The target is a Nudix hydrolase from Bacillota.

Target sequence: MELWDAYDAHLNVIGGQVLVREKKIPCGVFHLVSEIIVKHSDGTYLLTQRDPRKNLGGMWEASAGGSALQGESPLDCAKRELREETGIVTDDFVEVGRVLHQRHQTYYVNYLCHTDVDKDSIVLQEGEISAYKWVTCDELRGMSREELATQRIQNFIAELG

Starting minibinder sequence: QLFLNEMVRKALRKFEKFLKKLRKQSDKEKLILAFKEFVKEFEKDFLKEFLKNAGNNPKELEEYEESLEYLEDEFEEEFEEFLKELQ

Predicted complex (target, then binder):
């Protein structure tokens, strides 16, 4: 049973309330998700491929992400998810955005993570991620919409420019 | 499950083609109407395809509803971004 803190629309913890994964989130209440885009010192970005057995299986997405556990800050969640899903351990995170999604009842906090790890040293979380690749901006722009879990990664890279 | 993932990919391909055709049109009201028509046809086609492939598994229905919600949210977000680019 996975527990989450409950948040209001301004990312304030709602005291005395705990959310349970796979159970309905009450109206006006949100859970927290951190998303991480990893940029290598050589200018490439880390994409990860969803396990084929998952919803949206086989699609590529930003390097790592997931729901914050009870008691985690957005940054705590980002560090843990990145380590668990890719094996990357670092403190080099910059918050680059926040998005409140009403229908998902989710508050997203987005991070850019810089790294100089060995590009072959990625350790994927079994059952969650089936593959990884490092892509340039041009390669990312050339990926089709159906390959990507969301267009947001392409839009983000275009803004960086 | 695998058929739902493929149905999602097909829907995203169709939406990408739809947006490319719309780039020739500058009338915002016509763009919004075309998008609404696309979503209505997509919902009908997506349900038809699900019913063609689905068994008597309640889990498949739940996954269908999650996939439908995902697609409608992605379509709305991408259409809103498309409209901003025309401004």
């Amino acid at each position: 049973m996975e527990l989450w803190d409950a948040y209001d629309a301004h990312l304030n913890v709602i005291g005395g309330q705990v959310l349970v994964r796979e159970k309905k989130i009450p109206c006006g209440v949100f859970h927290l998700v951190s998303e991480i885009i990893v940029k290598h010192s050589d200018g490439t970005y880390l994409l990860t491929q969803r396990d084929p057995r998952k919803n949206l299986g086989g699609m590529w997405e930003a390097s790592a992400g997931g729901s914050a556990l009870q008691g985690e800050s957005p940054l705590d969640c980002a560090k843990r998810e990145l380590r668990e899903e890719t094996g990357i351990v670092t403190d080099d995170f910059v918050e680059v955005g926040r998005v409140l999604h009403q229908r998902h009842q989710t508050y997203y906090v987005n991070y850019l993570c810089h790294t100089d790890v060995d590009k072959d040293s990625i350790v994927l979380q079994e059952g969650e991620i089936s593959a990884y690749k490092w892509v340039t901006c041009d390669e990312l722009r050339g990926m089709s919409r159906e390959e990507l879990a969301t267009q947001r990664i392409q839009n983000f890279i275009a803004e960086l420019g | 499950q695998l058929f739902l993932n493929e149905m999602v990919r097909k829907a995203l391909r169709k939406f990408e083609k739809f947006l490319k055709k719309l780039r020739k049109q500058s009338d915002k009201e016509k763009l919004i109407l075309a998008f609404k028509e696309f979503v209505k046809e997509f919902e009908k086609d997506f349900l038809k395809e699900f019913l063609k492939n689905a068994g008597n598994n309640p889990k498949e229905l739940e996954e269908y509803e999650e996939s439908l919600e995902y697609l409608e949210d992605e379509f709305e977000e991408e259409f809103e971004e498309f409209l901003k680019e025309l401004q």

All structures and binding effects described here are computed predictions rather than laboratory measurements.

Applied to the starting design, R13S/D73Y/E77L is predicted to disfavor binding. In the binder's first helix, R13 forms a salt bridge with target E146. In its third helix, D73 pairs with target R103 and hydrogen-bonds to H104, while E77 pairs with target R152. The new S13 and L77 only graze those partners, and Y73 rests against target H101 instead. Lost charge pairing is the likely cost, and the starting design remains the incumbent.

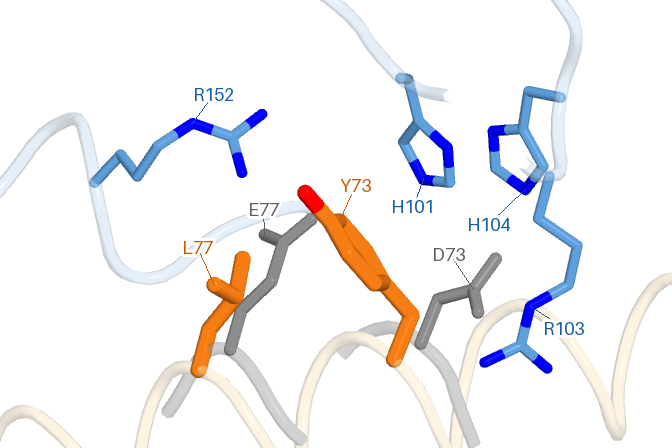
D73Y and E77L near target H101, R103, H104 and R152, with old side chains gray, new ones orange and target residues blue. In every panel, a dashed line is a polar contact in that particular model; the text follows the consensus of the predictions, so the two can differ.

The binder with L2A/E16Q/E81W is expected to bind more avidly than the incumbent. In the third helix, E81 hardly reaches target N155, whereas W81 hydrogen-bonds to it and lies against both N155 and E159. In the first helix, Q16 keeps the contact with target R145, and A2 gives up a marginal one with target P52. The broad indole ring is a plausible source of the gain, though it is not tested alone. This mutant becomes the incumbent.

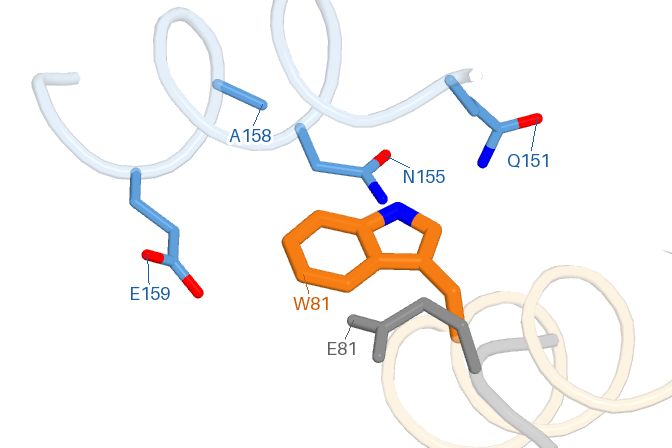
E81W beside target Q151, N155, A158 and E159.

It seems from the prediction that the Q16N/Y70W/D73L mutant binds far less strongly than the incumbent. Y70, in the binder's third helix, hydrogen-bonds to target R145 and the backbone of A149. W70 lies against target L56 and A149 but makes neither bond. L73 touches target H104 without the aspartate's salt bridge or hydrogen bond, while N16 still meets target R145. Nonpolar contact appears to be a poor replacement for these polar links.

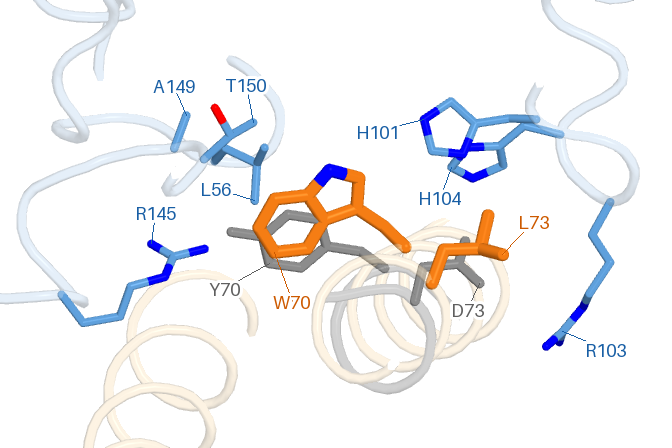
Y70W and D73L among target L56, H101, R103, H104, R145, A149 and T150.

The computed verdict on R9Y/L12V is reduced binding. Both positions lie in the binder's first helix. R9 hydrogen-bonds to the backbone of target G57 and E146 and leans on M59 and E146, but Y9 keeps only the packing against E146. V12 meets target R145 and E146 as L12 does, though a shorter, branched side chain may fit less snugly. Either substitution could be responsible.

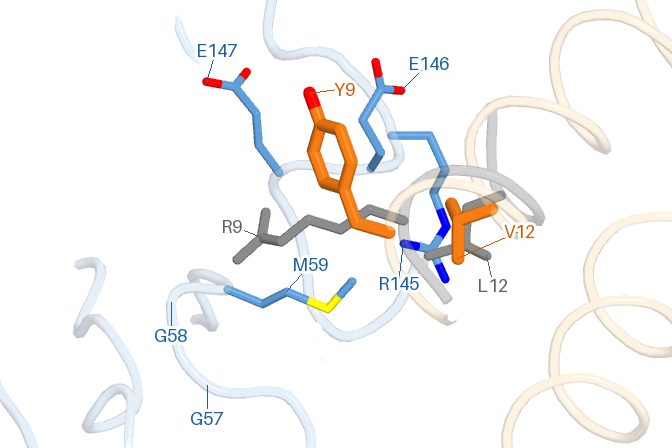
R9Y and L12V near target G57, M59, R145 and E146.

My read on the prediction for Y70V/E76F is a probable loss in affinity. V70 still touches target L56 but lacks the tyrosine's hydrogen bonds to R145 and A149. Farther along the third helix, F76 gives up the glutamate's salt bridge to target R103 and finds no lasting partner. New contacts from binder N5 apparently do not compensate.

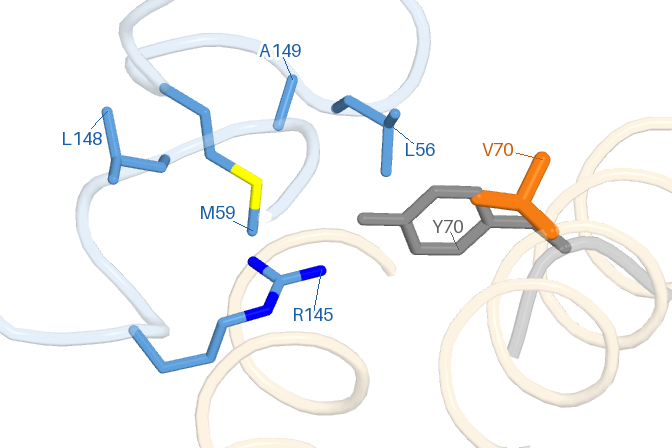
Y70V near target L56, R145 and A149.

With S67Y/E74S, binding to the target rises in the model. In the third helix, S67 only brushes target N55, while Y67 lies against the loop residues N55 and L56 and hydrogen-bonds to the L56 backbone. Binder N5 loses its own hold on that loop, and S74 surrenders the glutamate's salt bridge to target R145. The tyrosine may more than repay these losses, and the bridge is evidently dispensable in this setting. This mutant is the new incumbent.

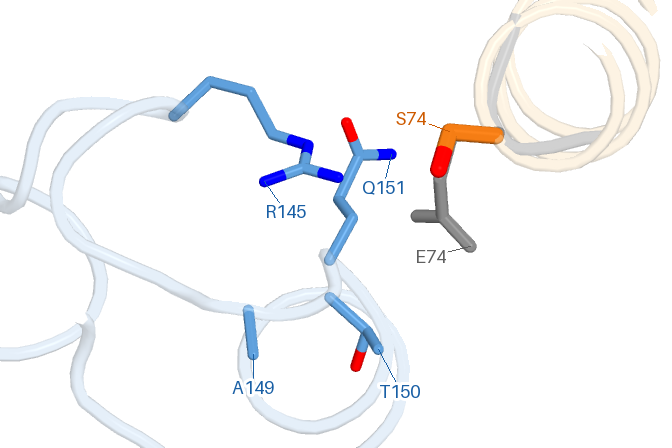
E74S beside target R145, A149, T150 and Q151.

Applied to the incumbent, L12I/Q16E disfavors binding in the prediction. I12 still sits against target R145 and E146, and E16 against R145, with no salt bridge to show for its added charge. Binder R9 stops packing against target E146. These small shifts do not clearly explain the result.

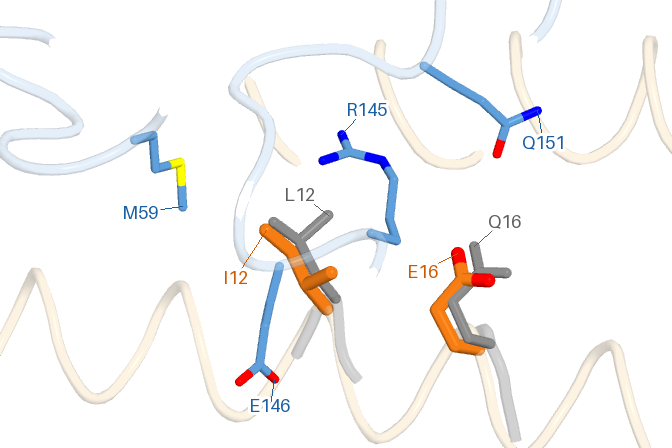
L12I and Q16E near target M59, R145, E146 and Q151.

The binder with R9K/E69K should, by the prediction, bind more avidly than the incumbent. K9 keeps only the packing against target E146, shedding the arginine's backbone hydrogen bonds and its contact with M59. Those bonds are therefore not essential, and their loss alone is unlikely to explain the R9Y mutant. In the third helix, E69 touches target R103, whereas K69 spans both R103 and H104.

Around it, binder E66 moves its hydrogen bond from target N55 to H104, binder E72 settles against target R103, and binder D73 gains a bond to the R103 backbone. The lysine may help organize these acidic neighbors. Both substitutions are carried into the new incumbent.

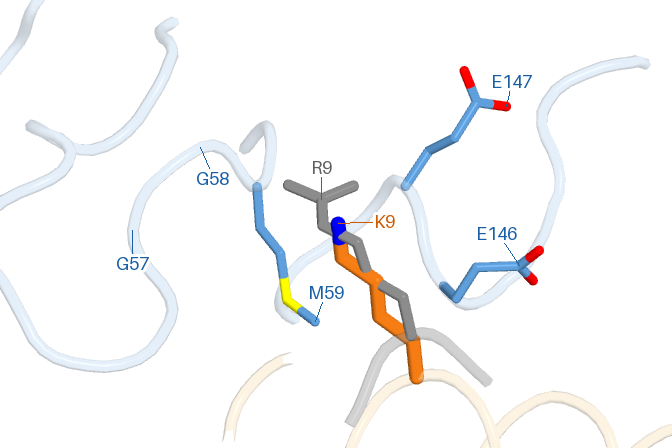
R9K near target G57, M59 and E146.

The R13N/K69R/E77R mutant seems, in the model, to bind much less strongly than the incumbent. N13 reduces the salt bridge with target E146 to a hydrogen bond, and R69 scarcely reaches target R103 and H104 despite keeping the positive charge. E77 lies against target V99, hydrogen-bonds to H101 and pairs with R152; R77 instead meets H101 and the backbone of L100. Placing a positive charge near target R152 is probably costly, although all three substitutions disturb contacts.

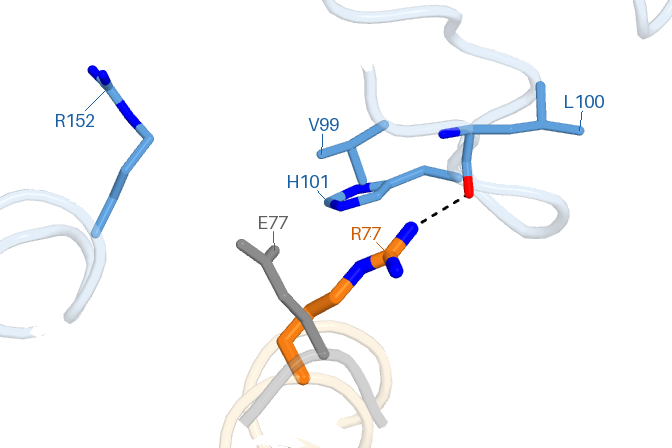
E77R among target V99, L100, H101 and R152.

The predicted verdict on L12A/E77R is sharply reduced binding. The mutant cannot be placed reliably on the target, so its contacts are unknown. Alanine removes most of the side chain that rests on target R145 and E146, and arginine again reverses the charge facing target R152. Both could contribute.

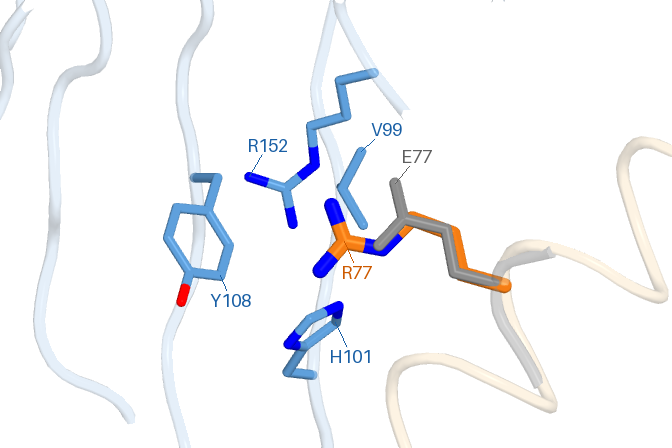
E77R, laid onto the earlier design's pose, near target V99, H101, Y108 and R152.

My read on L12F/Q16N/E78K is that it probably loses a great deal of affinity, as modelled. Again no dependable bound arrangement emerges. In the incumbent, third-helix E78 lies against target R145 and Q151 and forms a salt bridge with R145, which a lysine would be expected to repel. F12 may crowd the leucine's site, and N16 may be too short to keep the glutamine's hydrogen bond to target Q151.

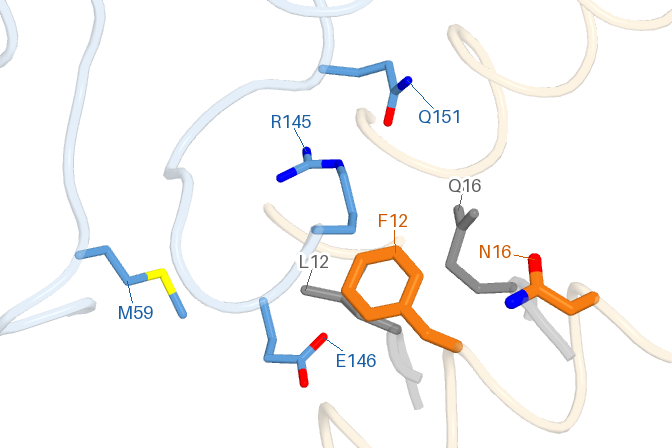
L12F and Q16N near target M59, R145, E146 and Q151.

With Y70L/E72R/E78A, modelled binding drops steeply. How this mutant would sit on the target is also uncertain. Leucine cannot reproduce the hydrogen bonds of Y70, arginine replaces an acid that pairs with target R103, and alanine removes the salt bridge to target R145. Two of the substitutions thus weaken the hold on R145, which may compound the damage.

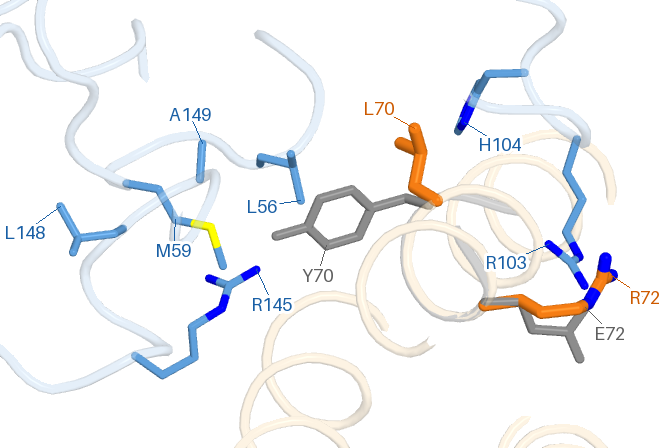
Y70L and E72R, laid onto the earlier design's pose, near target L56, R103, H104, R145 and A149.

Applied to the incumbent, K69E/W81Q is predicted to disfavor binding heavily. E69 keeps target R103 but loses H104, and the contacts from binder E66 to target H104 and from binder E72 to target R103 lapse. Q81 still touches target N155 but lacks the tryptophan's hydrogen bond and its contact with E159. The result fits a role for both K69 and W81 without separating them.

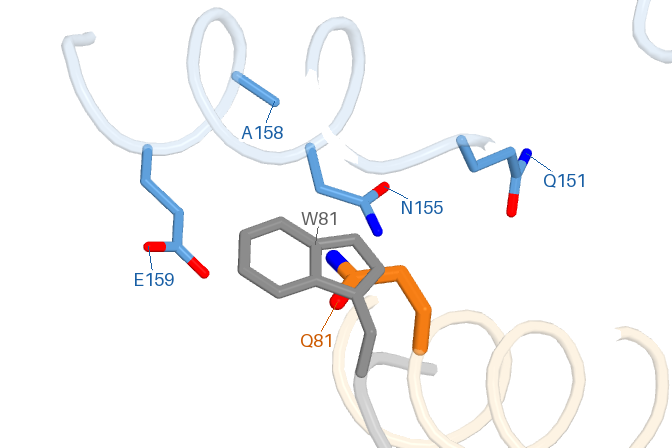
W81Q beside target Q151, N155, A158 and E159.

The binder with D73E/E77M is expected to bind less avidly than the incumbent. E73 keeps the negative charge and hydrogen-bonds to target H101 and H104, yet loses the aspartate's salt bridge to R103 and its bonds to the loop's backbone. One extra methylene may carry the carboxylate out of position. M77 only skims target H101 and cannot pair with R152.

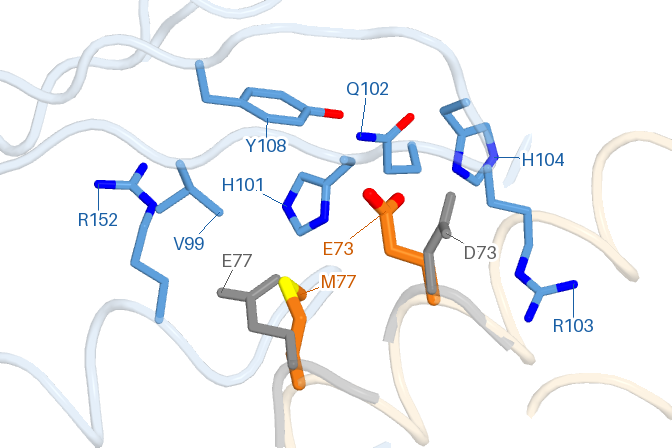
D73E and E77M near target V99, H101, R103, H104 and R152.

It seems that the Q16E/K69E mutant binds less strongly than the incumbent, according to the prediction. E16 trades the hydrogen bond to target Q151 for one to the backbone of R145. E69 now touches only target H104, and binder E66, E72 and D73 lose the contacts that arrived with R9K/E69K. Because K9 is still present, this points to K69 as their support.

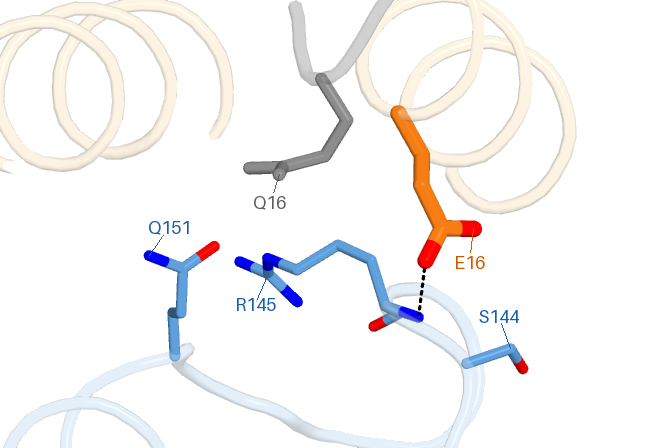
Q16E beside target S144, R145 and Q151.

The best design overall is the incumbent, which carries L2A/R9K/E16Q/S67Y/E69K/E74S/E81W. It is predicted to bind far better than the starting design, with a confidently modelled interface.

Final minibinder sequence: QAFLNEMVKKALRKFQKFLKKLRKQSDKEKLILAFKEFVKEFEKDFLKEFLKNAGNNPKELEEYEEYLKYLEDSFEEEFEWFLKELQ

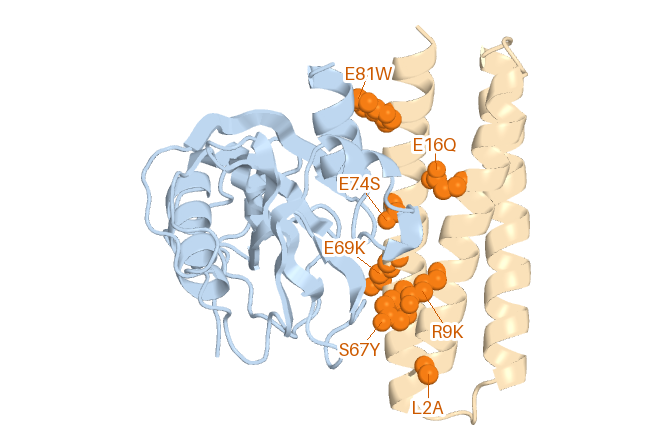
The final complex, with the target pale blue, the binder pale orange and side chains that differ from the start shown as orange spheres.

Against this target, the predictions favor a third helix that offers well-placed acids to the target's arginines: binder E72, D73 and E76 to R103, binder E77 to R152, and binder E78 to R145. Length seems to matter as well as charge, with aspartate preferred at 73. An acid is not wanted everywhere, since the best design has serine at 74 and lysine at 69, beside target R103 and H104.

The predictions also favor aromatic side chains that both pack and hydrogen-bond: binder Y67 at target N55 and L56, binder Y70 at target L56, R145 and A149, and binder W81 at target N155 and E159. In the first helix, they favor lysine at 9 and arginine at 13 against target E146, leucine at 12 against target R145 and E146, and glutamine at 16 reaching target Q151.

The changes to avoid are reversing or removing the acids at binder positions 72, 73 and 76 to 78, replacing L12, R13, Y70 or W81, and returning positions 16 or 69 to glutamate. Every mutant combines substitutions, so these preferences are inferred from combinations rather than established one position at a time.